Mutating an antibody Fv against a DUF416 family protein

The target is a DUF416 family protein from Sphingobacteriaceae: MTVSEFTPILTRQINGLTNEQAVDFGLNICRRLLPEYIDFSQRNNWGDPDTLEDSIKFCIQNKTFQNVQFDKAKEFHEAVGLVIPDMDDFGDLDSSYALNASCAVLELLEFFLDGDKTHVLNISTYMTDTVDFKISETEPELTNEELDNHEKIVKELKYQLDLLKNNVA

The starting Fv, numbered sequentially along each chain: VH: EVQLVESGGGLVQPGGSLRLSCAASGFDLYSKSIHWVRQAPGKGLEWVASIRPNKDKTYYADSVKGRFTISADTSKNTAYLQMNSLRAEDTAVYYCARDARTVPIRGVFDYWGQGTLVTVSS VL: DIQMTQSPSSLSASVGDRVTITCRASQSIRFFLAWYQQKPGKAPKLLIYSARYLLSGVPSRFSGSRSGTDFTLTISSLQPEDFATYYCQQLLGNPWTFGEGTKVEIK

Modelled complex:
Amino acid sequence: MTVSEFTPILTRQINGLTNEQAVDFGLNICRRLLPEYIDFSQRNNWGDPDTLEDSIKFCIQNKTFQNVQFDKAKEFHEAVGLVIPDMDDFGDLDSSYALNASCAVLELLEFFLDGDKTHVLNISTYMTDTVDFKISETEPELTNEELDNHEKIVKELKYQLDLLKNNVA
Amino acid sequence: EVQLVESGGGLVQPGGSLRLSCAASGFDLYSKSIHWVRQAPGKGLEWVASIRPNKDKTYYADSVKGRFTISADTSKNTAYLQMNSLRAEDTAVYYCARDARTVPIRGVFDYWGQGTLVTVSS
Amino acid sequence: DIQMTQSPSSLSASVGDRVTITCRASQSIRFFLAWYQQKPGKAPKLLIYSARYLLSGVPSRFSGSRSGTDFTLTISSLQPEDFATYYCQQLLGNPWTFGEGTKVEIK
Repeated sequence: MTVSEFTPILTRQINGLTNEQAVDFGLNICRRLLPEYIDFSQRNNWGDPDTLEDSIKFCIQNKTFQNVQFDKAKEFHEAVGLVIPDMDDFGDLDSSYALNASCAVLELLEFFLDGDKTHVLNISTYMTDTVDFKISETEPELTNEELDNHEKIVKELKYQLDLLKNNVA
Repeated sequence: EVQLVESGGGLVQPGGSLRLSCAASGFDLYSKSIHWVRQAPGKGLEWVASIRPNKDKTYYADSVKGRFTISADTSKNTAYLQMNSLRAEDTAVYYCARDARTVPIRGVFDYWGQGTLVTVSS
Repeated sequence: DIQMTQSPSSLSASVGDRVTITCRASQSIRFFLAWYQQKPGKAPKLLIYSARYLLSGVPSRFSGSRSGTDFTLTISSLQPEDFATYYCQQLLGNPWTFGEGTKVEIK
């Protein structure tokens, strides 16, 4: 099953989540992507992994949406935005992995601000994109069909669907 | 709902100035890059300028560098394009656009305004 | 600057036809390419990002592919609402240049 075949299914399942379930799903991905940012930050002596980690902690602490501190969420959102790498500044592909990791955290914070589950779908897409980009860099001769059916892509999409079914249906 | 609304277009003589506005709603402009793209009558799309308000970084096409200035007022959730020393070849519909969040790279423009016409004619 | 050479500049096709539009980059842009659809009097609409991924809500008859520096937008079975002008855009580096456009007209 390709990304395009999974997307309508993922969209439907994500839209059916409670806010807490949506945050848990987003947190799973943000934590799995975080090492990409940490590695990039260390190699380039740039960025601030602590900002992403503190934002993740905030999301964990507020995932029930009871008494959410919206001013604090805005502060984290601003801080994360300042530490997203600009690919024009770094000139290599690992900046795009760090970009995806930091943008996933930013999307999760935006979900706290407006409640739009499209942010959670975007987080899912950042993960799938990261898997695809890594495959494309190591196996550049693959066709679109071979990429769509690649075991790592299929494994990631199945993992996300299983997370959604186990929590919602 | 994400919306971008351009305003400030009109008729101006060569050498004149105009300021375009891009009013954003449905998202926080502070966290998003905004781009200006123009389209001359019967022609294709041309990227003009970009701003990252959060990173205070601006970019310009060579054709407008030194004449146009992009800016943003995050308290009004509005981006601006100040156009000075206008030339006939600047005649175009000017669109503002937002970065897409669903891609690994900024610069994929997922939401666009409807555009505002600038006519530079003597 | 990275130049995007788009071809053809126009084509005529009937409903149900398979339509193929090509962009060639002047240097490697990897997969950093987007496709847009524009109808007369309207703003462009994003169809495809990262060369091959459809934006949510875009019909599955649209597809994108890459072969080196050659990028292709395909419409597998043209529909009446697909008569429009299509643009590619490279997104590797500024200036983020567009192709010249391909106008798809009813035959």

All structures and binding changes here are computed predictions rather than measurements.

1. The first trial combines heavy-chain S31D with light-chain R30I and F32Y. S31 grazes target H77, L106 and E110, R30 rests on target L93, and F32 on target M87. The predicted grip neither tightens nor loosens, so the starting design stays. I30 adds packing against target E137 and Y32 hydrogen-bonds to target S96, but packing lost elsewhere may offset these gains.

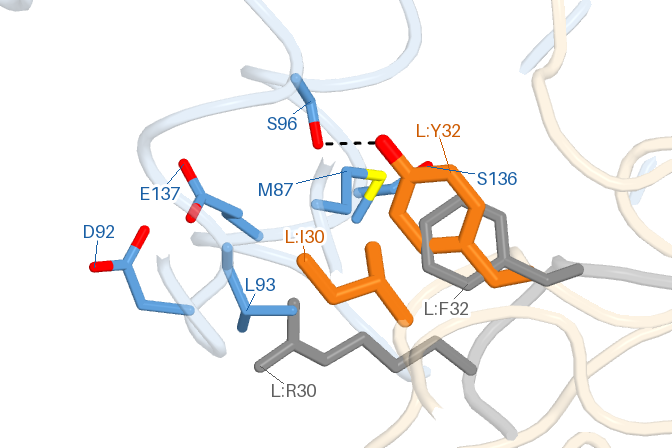
Light-chain R30I and F32Y, with old side chains gray, new ones orange, and target residues including M87, L93, S96 and E137 blue. In every panel, a dashed line is a polar contact in that particular model; some don't hold up in repeat predictions, and the text doesn't count them.

2. Light-chain Y49Q replaces a tyrosine brushing target T125 and D129. Light-chain R52D replaces an arginine that salt-bridges target D132 and D148 and lies against N144 and L147. For this pair, predicted binding gets worse, and both are dropped. No reliable pose emerges, but a carboxylate beside two target aspartates would probably be repelled.

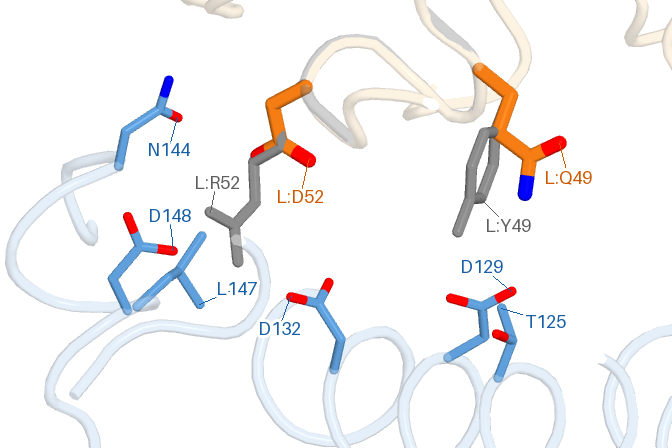
Light-chain R52D and Y49Q overlaid on the earlier pose, near target D129, D132 and D148.

3. Heavy-chain K32Q accompanies light-chain S50L and R52Y. K32 pairs with target E110, S50 skims target F133, and R52 bridges the target aspartates. Predicted binding goes down, and none is kept. The pose is uncertain, though removing two positive charges facing acidic residues is a plausible cause.

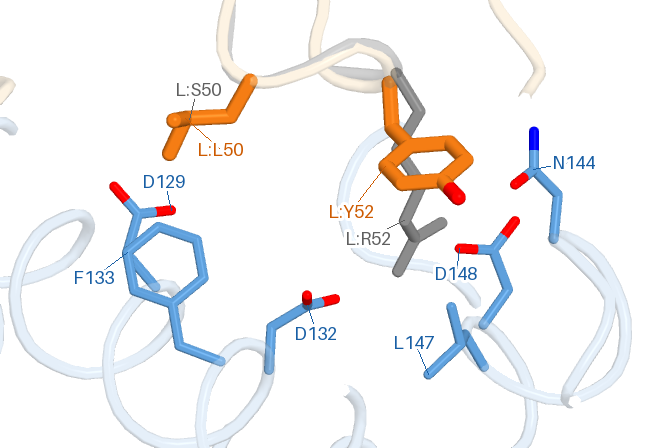
Light-chain R52Y and S50L overlaid on the earlier pose, near target D132, F133 and D148.

4. Heavy-chain I105D joins light-chain F31W and Y49L. I105 sits against target M87, F31 against target F133 and S136, and Y49 makes only glancing contact. This variant is expected to bind less avidly and is discarded. Its placement is unreliable, but putting a charge against methionine may be costly.

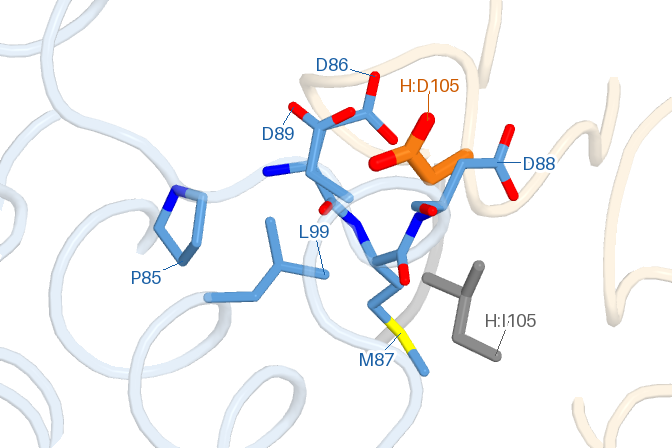
Heavy-chain I105D overlaid on the earlier pose, near target D86, M87 and D88.

5. Heavy-chain K55D and T102E replace a lysine hydrogen-bonded to the target's I84 backbone and a threonine touching target N122. The predicted grip loosens, leaving the starting design in place. With no dependable pose, we can only suspect that this acidic surface disfavors extra carboxylates.

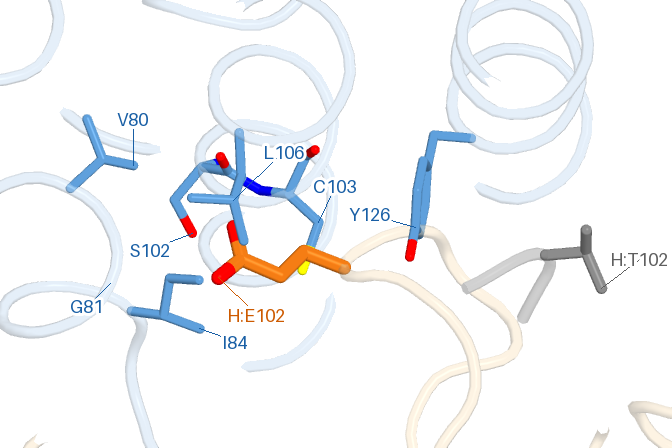
Heavy-chain T102E overlaid on the earlier pose, near target I84, L106 and Y126.

6. Next come heavy-chain S31L, K55M and V103F. S31 makes marginal contact, K55 bonds to target I84, and V103 grazes target Y126 and D129. Here predicted binding stays where it was, and nothing is carried forward. L31 meets target H77 and F103 covers target T125, Y126 and D129, but losing the I84 bond and neighboring CDR-H3 contacts may cancel the benefit.

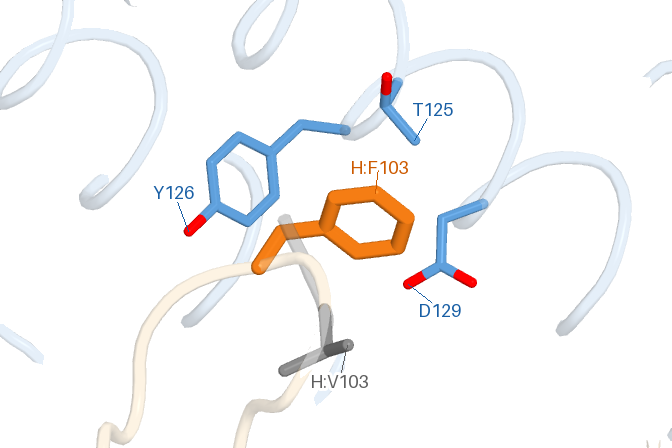
Heavy-chain V103F with target T125, Y126 and D129.

7. Heavy-chain K55Q and V103G alter the same lysine at target I84 and valine near target Y126. Predicted binding goes up sharply, making this the best design so far. The pose shifts: Q55 has no stable contact, while the G103 backbone hydrogen-bonds to target Y126. Heavy-chain R101 gains salt bridges to target D86 and D88, and heavy-chain R52 to target D89. Glycine's flexibility may let CDR-H3 settle differently, although neither mutation is tested alone.

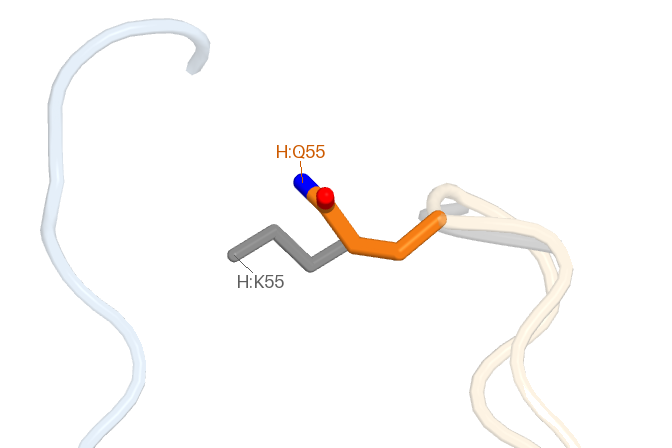
Heavy-chain K55Q, with the old binder overlaid on the new pose.

8. The light chain takes R30G, R52Q and Y53R. R30 now salt-bridges target E137, R52 retains its aspartate partners, and Y53 hydrogen-bonds to target D132. With these, the Fv is predicted to bind far less avidly, so all are dropped. It docks differently, with R53 pairing with target E107 and E110, suggesting that the replaced residues help orient the light chain.

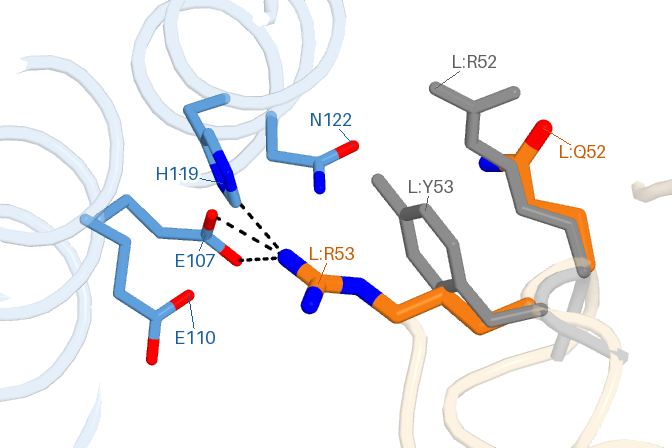
Light-chain R52Q and Y53R near target E107, E110 and N122, with the old binder overlaid on the new pose.

9. Heavy-chain G103F and light-chain R30L replace the glycine bonded to target Y126 and the arginine on target L93 and E137. The modelled grip loosens greatly, and neither is kept. The Y126 bond and L93 packing survive, but the pose shifts, losing the E137 salt bridge and the heavy-chain bridges gained in trial 7. Added bulk, lost charge or both could be responsible.

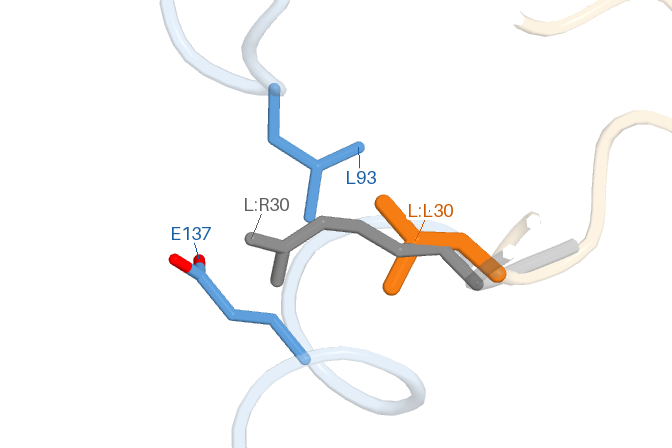
Light-chain R30L with target L93 and E137.

10. Heavy-chain R101K changes the arginine bridging target D86 and D88, while light-chain F32A removes a ring lying on target M87 and L93. For this combination, predicted binding gets worse, so the trial 7 design stays. K101 preserves both bridges, but A32 loses contact and heavy-chain R52 releases target D89. Lost hydrophobic packing is a likely contributor.

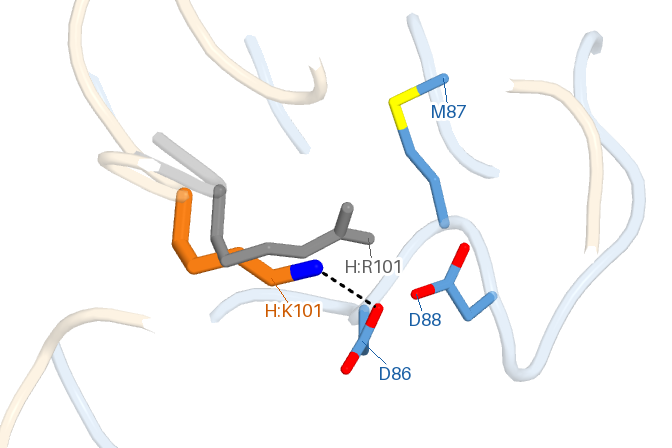
Heavy-chain R101K with target D86, M87 and D88.

11. Heavy-chain G103V comes with light-chain F31A and R52V. G103 bonds to target Y126, F31 contacts target L93 and F133, and R52 holds target D132 and D148. Computed binding goes down, and the variant is set aside. In a shifted pose, V103 lies against target S96 and F133, while A31 and V52 largely disengage. Lost light-chain contacts and a bulkier CDR-H3 may both matter.

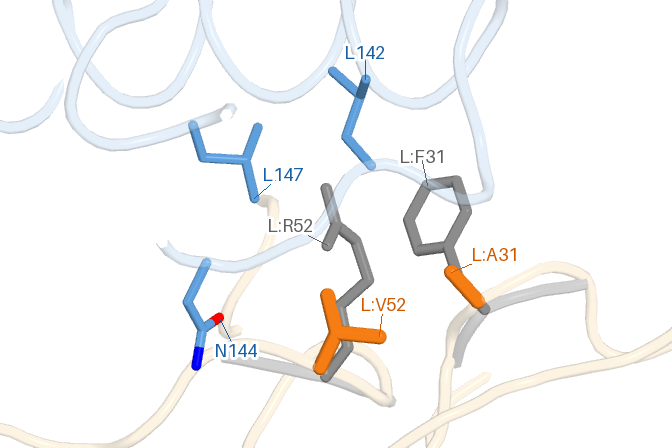
Light-chain R52V and F31A, with target L142, N144 and L147 and the old binder overlaid on the new pose.

12. Heavy-chain S33K and G107F change residues without stable contacts, and light-chain F31L replaces the ring on target L93 and F133. With these, the Fv is predicted to bind far more avidly and becomes the best design so far. K33 salt-bridges target D86, F107 nestles against target M87, L99 and F133, and L31 contacts target D132, F133 and S136. Complementary charge and new hydrophobic packing probably help, though their shares cannot be separated.

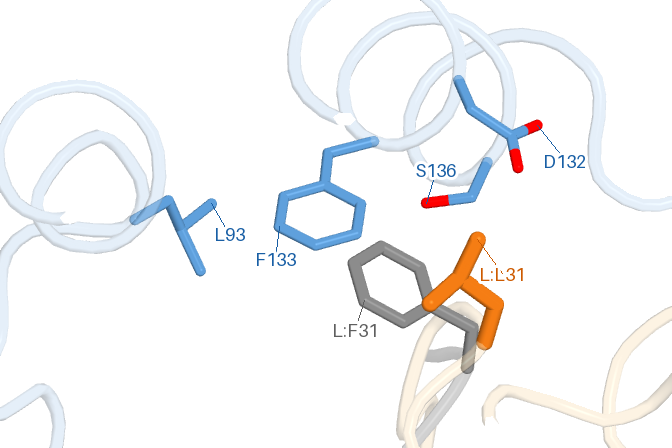
Light-chain F31L with target L93, D132, F133 and S136.

13. Light-chain R52T and L91D replace an arginine now simply resting on target N144 and L147 and a leucine skimming target M87. The predicted grip loosens markedly, and both are rejected. T52 keeps only N144, D91 finds no partner, and light-chain R30 and L31 lose packing. Shorter reach at 52 or an unpaired charge near M87 could explain this.

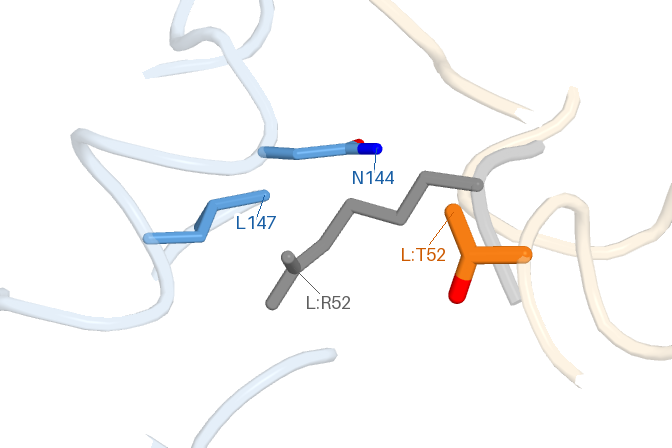
Light-chain R52T with target N144 and L147.

14. Heavy-chain Y30R and S31W accompany light-chain N94S. Y30 hydrogen-bonds to target E78, S31 lacks stable contact, and N94 brushes target D88. This time predicted binding stays about level, and none is adopted. R30 loses the tyrosine's bond, but W31 spreads over target E78, G81 and L82, perhaps compensating.

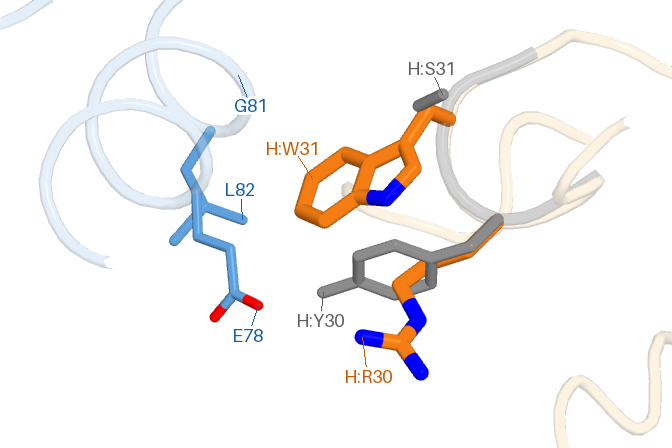
Heavy-chain S31W and Y30R with target E78, G81 and L82.

The best design overall comes from trial 12 and is predicted to bind far better than the start. It carries heavy-chain S33K, K55Q, V103G and G107F and light-chain F31L: VH: EVQLVESGGGLVQPGGSLRLSCAASGFDLYSKKIHWVRQAPGKGLEWVASIRPNQDKTYYADSVKGRFTISADTSKNTAYLQMNSLRAEDTAVYYCARDARTGPIRFVFDYWGQGTLVTVSS VL: DIQMTQSPSSLSASVGDRVTITCRASQSIRLFLAWYQQKPGKAPKLLIYSARYLLSGVPSRFSGSRSGTDFTLTISSLQPEDFATYYCQQLLGNPWTFGEGTKVEIK

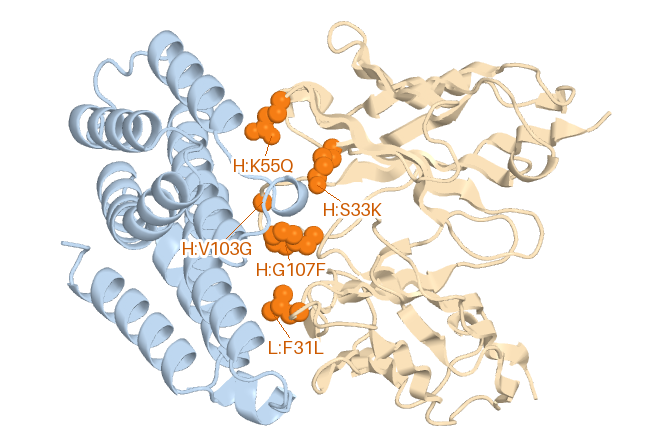
The final complex, with the target pale blue, the binder pale orange and the mutated side chains as orange spheres.

The predictions favor positive charge around a hydrophobic center. Heavy-chain K33 and R52 engage target D86, with R52 also reaching target D89, while heavy-chain R106 pairs with target D129 and light-chain R30 with target E137. Heavy-chain F107 and light-chain L31 and F32 supply substantial nonpolar side chains for the target's M87, L99 and F133 patch.

They also favor glycine at heavy-chain 103 and arginine at light-chain 52, beside target N144 and L147. Every variant replacing either fares worse, though always alongside other mutations. Heavy-chain 30 and 31 appear tolerant. The changes to avoid are new carboxylates facing this acidic site and truncation of light-chain 31 or 32 to alanine.